User: The target is an archaeal translation initiation factor 5A: MSDVSMNEIGKMKVGRYIVLNGEPCQITNMSKSAPGKHGHAKYRVDAKNIFTGSKSNVVMTAHQHVQVPNLKKQNAQVLSISDNMAQIMDMETYETFDIEIPEELSGQLESGNTVMYWEIMGKRVLKQKLS
The starting design is a 73-residue minibinder: NPLPGETPEERRRRIIMMLVRALLALGRELNRLRKEYRRVGGSDPRRARILRRQIEIISAIFEIIPAIIRALQ

Folding the sequences together gives this model.
Amino acid sequence: MSDVSMNEIGKMKVGRYIVLNGEPCQITNMSKSAPGKHGHAKYRVDAKNIFTGSKSNVVMTAHQHVQVPNLKKQNAQVLSISDNMAQIMDMETYETFDIEIPEELSGQLESGNTVMYWEIMGKRVLKQKLS
Amino acid sequence: NPLPGETPEERRRRIIMMLVRALLALGRELNRLRKEYRRVGGSDPRRARILRRQIEIISAIFEIIPAIIRALQ
């Protein structure tokens, strides 16, 4: 399916996701400049890359279209844990893969737990322990 | 062998669930072996070698069983 959709930046809000430089980022701040008499409003958009944490600041006109990444939420079971990595199996597809354990979940996971992960633009991030 | 009254589809699901349970059991064993390997370290080189071999074998199984499950779907 499509990895991205399109929207006008003027319709986006803090907390929503956009693609910047080919990577998914979460909007952390938007400030709007008032247009001149005949000009168009502009937005200063601050965003944080959801995988690297790198911060970006860009300026766009309000009608400018941006890519909005499609987010898939999937359940998986933890098979094994080694260091800061978990090996998990998607319970719908039965695909297995290694995924980094985020600091928020450090020390909380064991084999047999159910977790939720995001797939966004072909990359995966472990988000939540469900049981 | 199929169970009494079991359809081919029911058998497939049963086998998949057995394989999933086997993966979970192997994962728990892998966690146990890795903890023991770290505990032993250099203090018992023969024991460490045995543990490493066991970890390698179980890890290889993790590559195979999910593929079998996907093929059975």
How does it sit on the target?

Advisor: The structures and effects on binding described here are all computed, with nothing tested in an assay. The binder lays two helices over target strands and loops. On helix 1, I16 and V20 meet the target's Y94, with V20 also touching M89. Binder L24, R28 and R34 rest on target Q77, S111 and S82, respectively, while binder N31 sits against S80 and hydrogen-bonds to S111 and the I81 backbone.

On helix 2, F62 covers target L79 and Q87, and P66 meets T96. Binder I69, R70 and the loop residue Q73 gather around Y94, and Q73 also hydrogen-bonds to the target's E92 backbone. Each step is compared with the template, meaning the best design so far.

User: What does R34F do?

Advisor: Predicted affinity is lower. The binder's R34 lies against target S82, and with phenylalanine there the complex cannot be modelled reliably. A rigid, nonpolar ring may be a poor partner for this small polar residue.

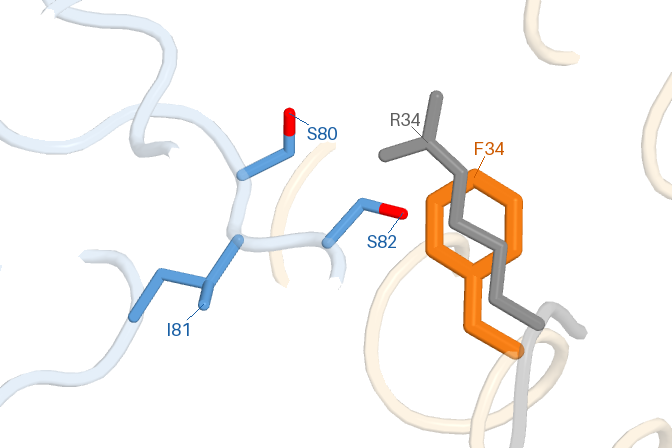
R34F beside target S80, I81 and S82, with the old side chain in gray, the new one in orange and the target in blue. Only one of the repeated predictions is pictured each time, with dashes for its possible hydrogen bonds; a bond that most other predictions lack is treated as absent in the text.

User: And N1H+R34N?

Advisor: The pair is predicted to bind worse, and its placement is uncertain. Binder N1 has no consistent contact with the target, whereas R34 reaches S82. Asparagine could be too short to do the same, though the two mutations cannot be judged separately.

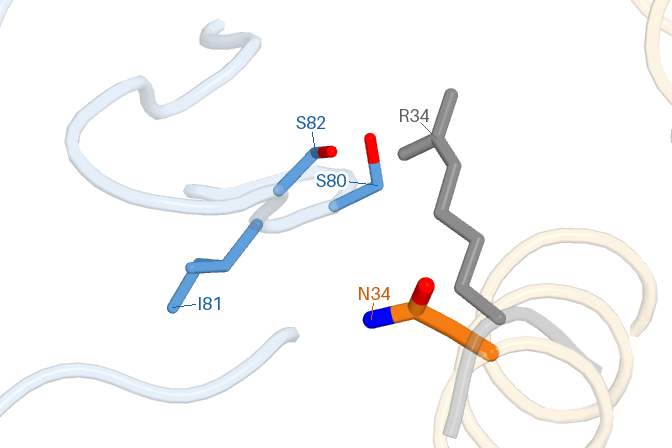
R34N overlaid on the template's pose, near target S80, I81 and S82.

User: What about F62E, on helix 2?

Advisor: Predicted affinity decreases. The original ring covers target L79 and Q87, but the glutamate variant has no dependable binding arrangement. Putting a charge against leucine plausibly costs hydration with little in return.

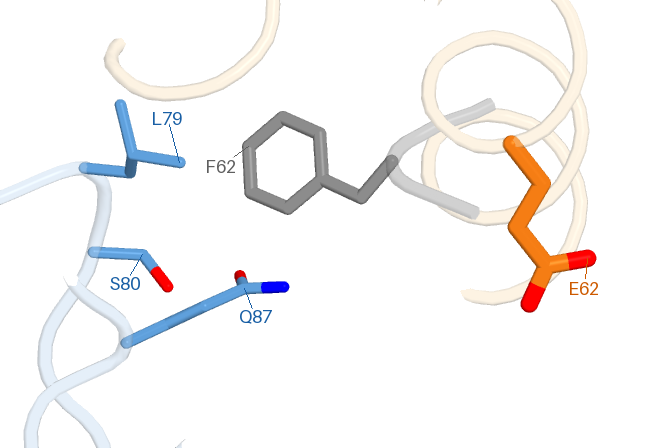
F62E superimposed on the template's pose, with target L79, S80 and Q87.

User: How does the opposite charge, F62R, fare?

Advisor: It is predicted to bind far worse. Again the ring against target L79 and Q87 is gone, and the pose is unclear. Since both signs fare badly, charge itself may be unwelcome here.

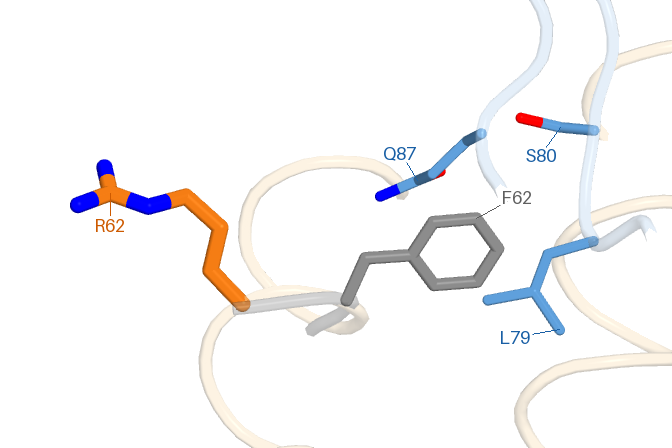
F62R placed in the template's pose, next to target L79, S80 and Q87.

User: What happens with L23F?

Advisor: This mutation is expected to hurt binding. The binder's L23 only grazes target L79 and M89, which might suggest room to fill. Yet phenylalanine leaves the docking uncertain, so the space may not suit a broad ring.

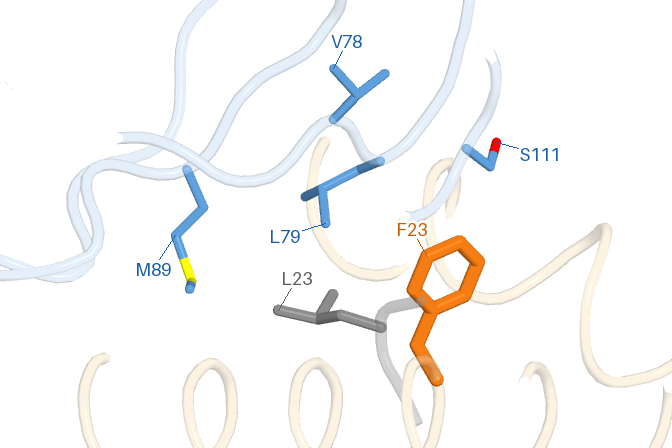
L23F with target V78, L79, M89 and S111.

User: And N31L?

Advisor: It scores below the template in predicted affinity, without a trustworthy pose. Binder N31 lies on target S80 and hydrogen-bonds to S111 and the I81 backbone. Leucine is similar in size but cannot make side-chain hydrogen bonds, which probably accounts for the drop.

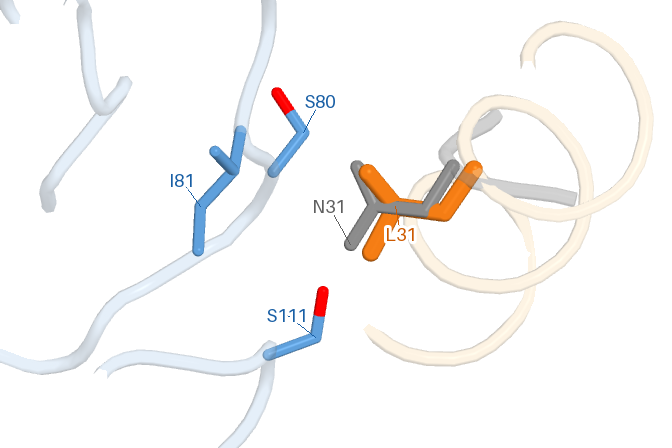
N31L overlaid on the template's pose, among target S80, I81 and S111.

User: What about N31L+P66R?

Advisor: Predicted affinity is lower, and the model cannot settle on a placement. Besides removing the N31 amide, this step swaps the compact proline against target T96 for a long, charged side chain. N31L is already unfavorable alone, so the effect of P66R remains unclear.

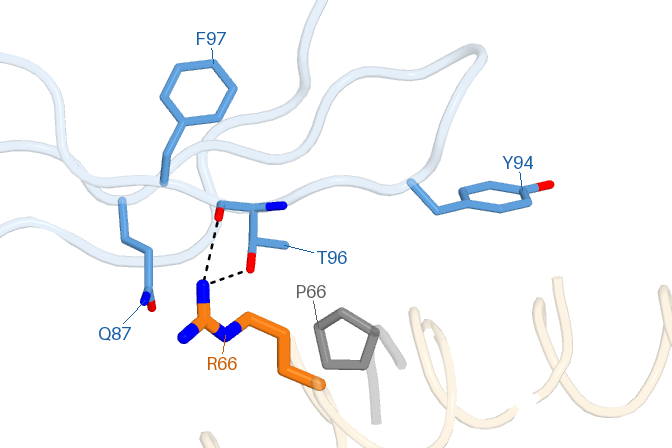
P66R near target Q87, Y94, T96 and F97.

User: R34K keeps the positive charge. What is the result?

Advisor: It is predicted to bind worse. Where arginine rests on target S82, lysine yields no reliable complex. Charge alone seems insufficient, and arginine's reach or its flat guanidinium group may matter.

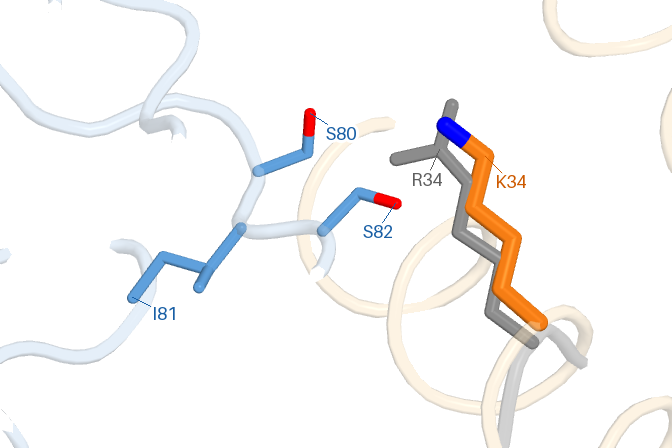
R34K set into the template's pose, beside target S80, I81 and S82.

User: How about G27F?

Advisor: Predicted affinity decreases, and the binder's position becomes doubtful. Its G27 skims target L79, S80 and S111. Having no side chain, glycine probably lets helix 1 approach closely, whereas a ring would hold it away.

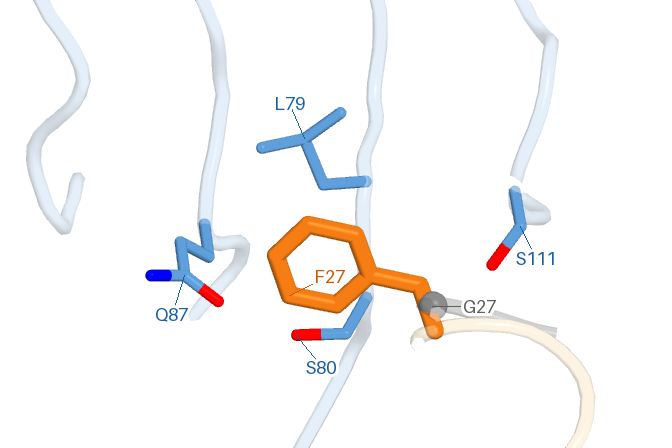
G27F superimposed on the template's pose, with target L79, S80, Q87 and S111.

User: And L23N+R34L?

Advisor: Together they are expected to hurt binding, and no convincing pose emerges. A polar amide replaces the leucine near target L79 and M89, while a nonpolar side chain replaces the arginine on S82. Either could be a mismatch.

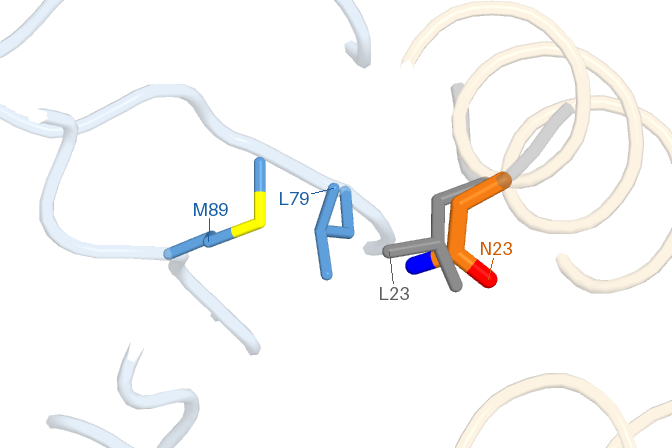
L23N overlaid on the template's pose, near target L79 and M89.

User: What does L24I do?

Advisor: Predicted affinity is much higher, and this variant becomes the template. Leucine lies against target Q77, whereas isoleucine settles onto S111 and G112. Elsewhere, binder R28 gains a hydrogen bond to the S111 backbone, V20 shifts from target M89 to M91, and P66 picks up M89. Isoleucine branches closer to the backbone, and that shape may seat the helix more snugly against the S111 loop.

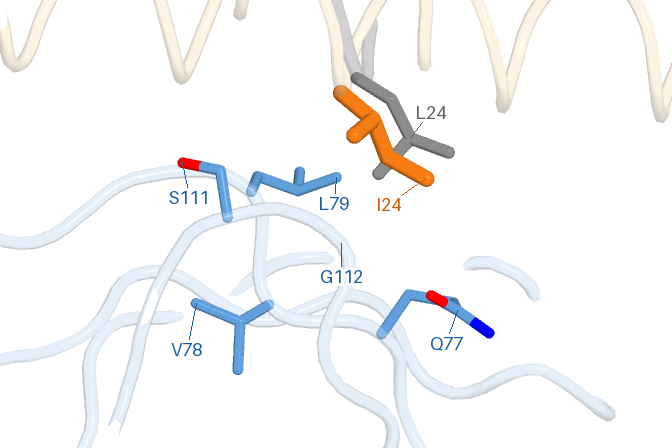
L24I with target Q77, V78, L79, S111 and G112.

User: What about N31F+I69E?

Advisor: The pair scores far below the new template in predicted affinity, with no reliable docking. Phenylalanine cannot reproduce the hydrogen bonds from binder N31 to target I81 and S111. Glutamate brings a charge to where I69 nestles against target M89 and Y94. Both are plausible costs, but their shares are unknown.

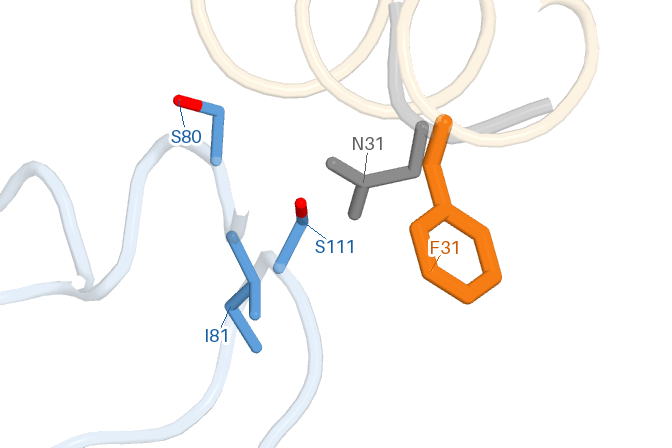
N31F placed in the template's pose, among target S80, I81 and S111.

User: And V20I?

Advisor: Predicted affinity is essentially unchanged. Valine contacts target M91 and Y94, while isoleucine contacts M89 and Y94. Trading one methionine for another appears to be an even exchange, and the template keeps V20.

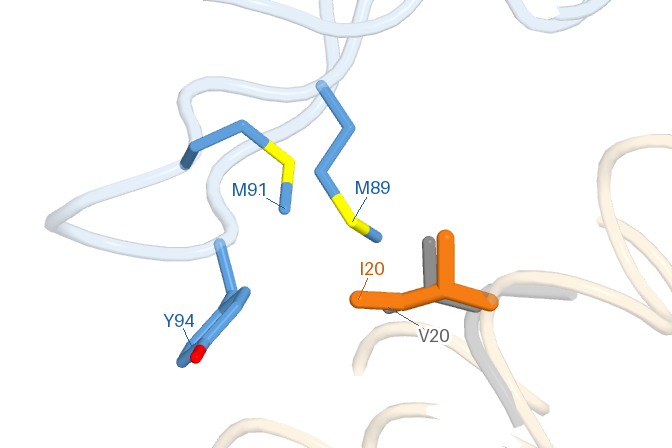
V20I beside target M89, M91 and Y94.

User: How does R34H fare?

Advisor: It is predicted to bind far worse, and its pose is uncertain. In this template, binder R34 only brushes target S80 and S82, so its contacts do not explain such a large loss. Still, the result fits the other substitutions there in favoring arginine.

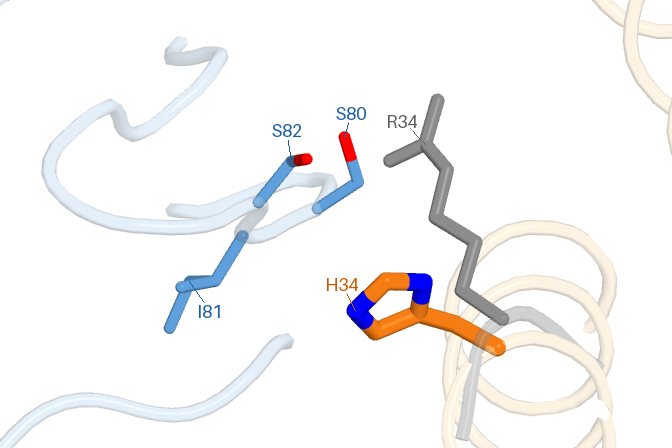
R34H overlaid on the template's pose, near target S80, I81 and S82.

User: What happens with I24M+Q73F?

Advisor: Predicted affinity decreases. Methionine keeps target G112 but trades S111 for Q77, and binder R28 loses its hydrogen bond to the S111 backbone. F73 lies on target Y94, as Q73 does. The partial return to the leucine arrangement points toward position 24, although Q73F may contribute.

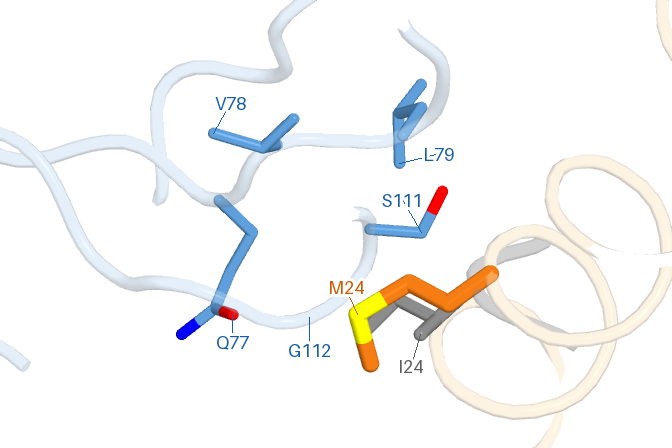
I24M with target Q77, V78, L79, S111 and G112.

User: And M17L+R28Q?

Advisor: This combination scores below the template in predicted affinity. Binder M17 touches target M91, but leucine makes no lasting contact. Q28 preserves both the packing and the backbone hydrogen bond at target S111. The lost methionine contact or the lost charge could be responsible, and this step cannot distinguish them.

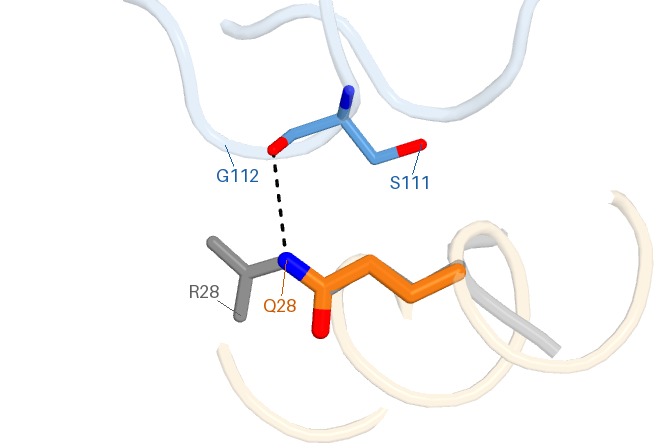
R28Q next to target S111 and G112.

User: What does E63Q do?

Advisor: Predicted affinity stays about level, so the template is retained. Neither glutamate nor glutamine engages the target consistently, which may be why the charge matters little. Binder N31 gains packing against target I81, with no evident benefit.

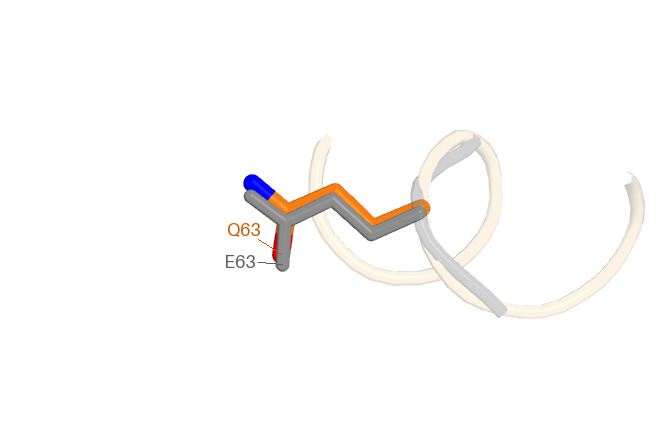
E63Q, with no target residue near enough to be drawn.

User: What about M17R+F62Q?

Advisor: The pair is predicted to bind better, and both mutations enter the template. R17 gives up the contact with target M91, and Q62 only brushes L79 and Q87, where phenylalanine sits firmly. Binder V20 moves from M91 to M89, N31 regains S80, and I69 loses M89. These contacts do not readily explain the gain, and neither mutation can take the credit alone. Position 62 does seem able to do without a ring when the replacement is neutral.

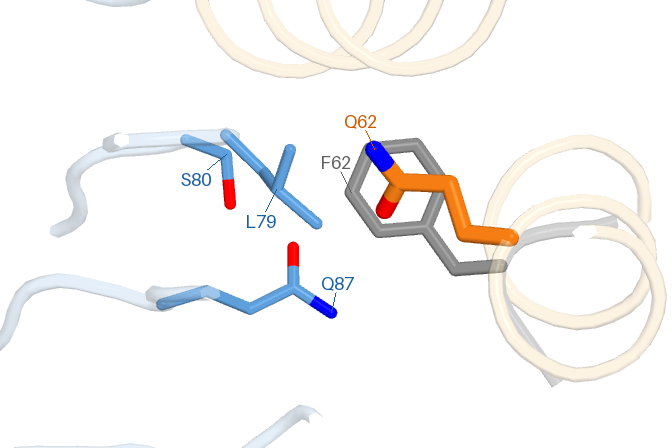
F62Q beside target L79, S80 and Q87.

User: And Q62M?

Advisor: Predicted affinity increases, and the mutation is kept. Methionine packs against target L79, which glutamine only grazes. A flexible, nonpolar side chain probably suits that leucine better, consistent with the poor showing of both charged residues here.

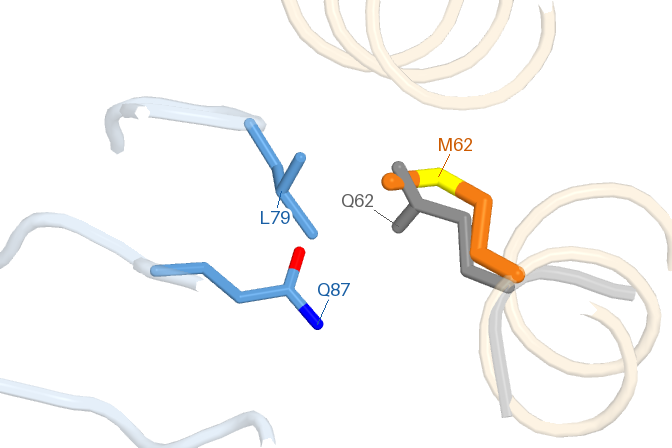
Q62M with target L79 and Q87.

User: Which design is best overall?

Advisor: It carries M17R+L24I+F62M relative to the start, has a confidently modelled interface, and is predicted to bind far better than the starting design.

Its sequence is: NPLPGETPEERRRRIIRMLVRALIALGRELNRLRKEYRRVGGSDPRRARILRRQIEIISAIMEIIPAIIRALQ

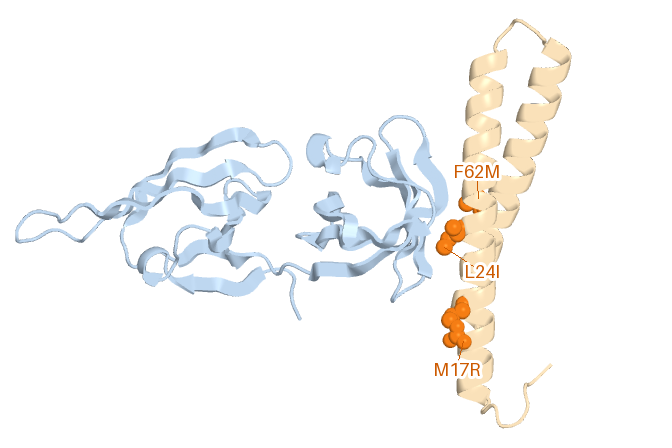
The final complex, with the target in pale blue, the binder in pale orange and the side chains that differ from the start as orange spheres.

User: What does this target want from a binder?

Advisor: The predictions favor nonpolar side chains over the target's L79, M89, M91 and Y94. Binder L23 and M62 cover L79, while V20, L23 and P66 meet M89, with V20 also reaching M91. I16, I69, R70 and Q73 surround Y94, and R70 and Q73 hydrogen-bond to the backbones of Y94 and E92, respectively. Most of these positions are not varied alone, so their roles are inferred from the structure. Position 20 accepts valine or isoleucine, and position 62 prefers methionine to glutamine.

Along the target's S80 to S82 and its S111 loop, the predictions favor close fit and hydrogen bonding. That means isoleucine at binder position 24, the source of the largest predicted gain, with glycine at 27, a hydrogen-bonding side chain at 28, asparagine at 31 and arginine at 34. They argue against bulky rings at 23 and 27, nonpolar residues at 31, replacing R34, and either charge at 62.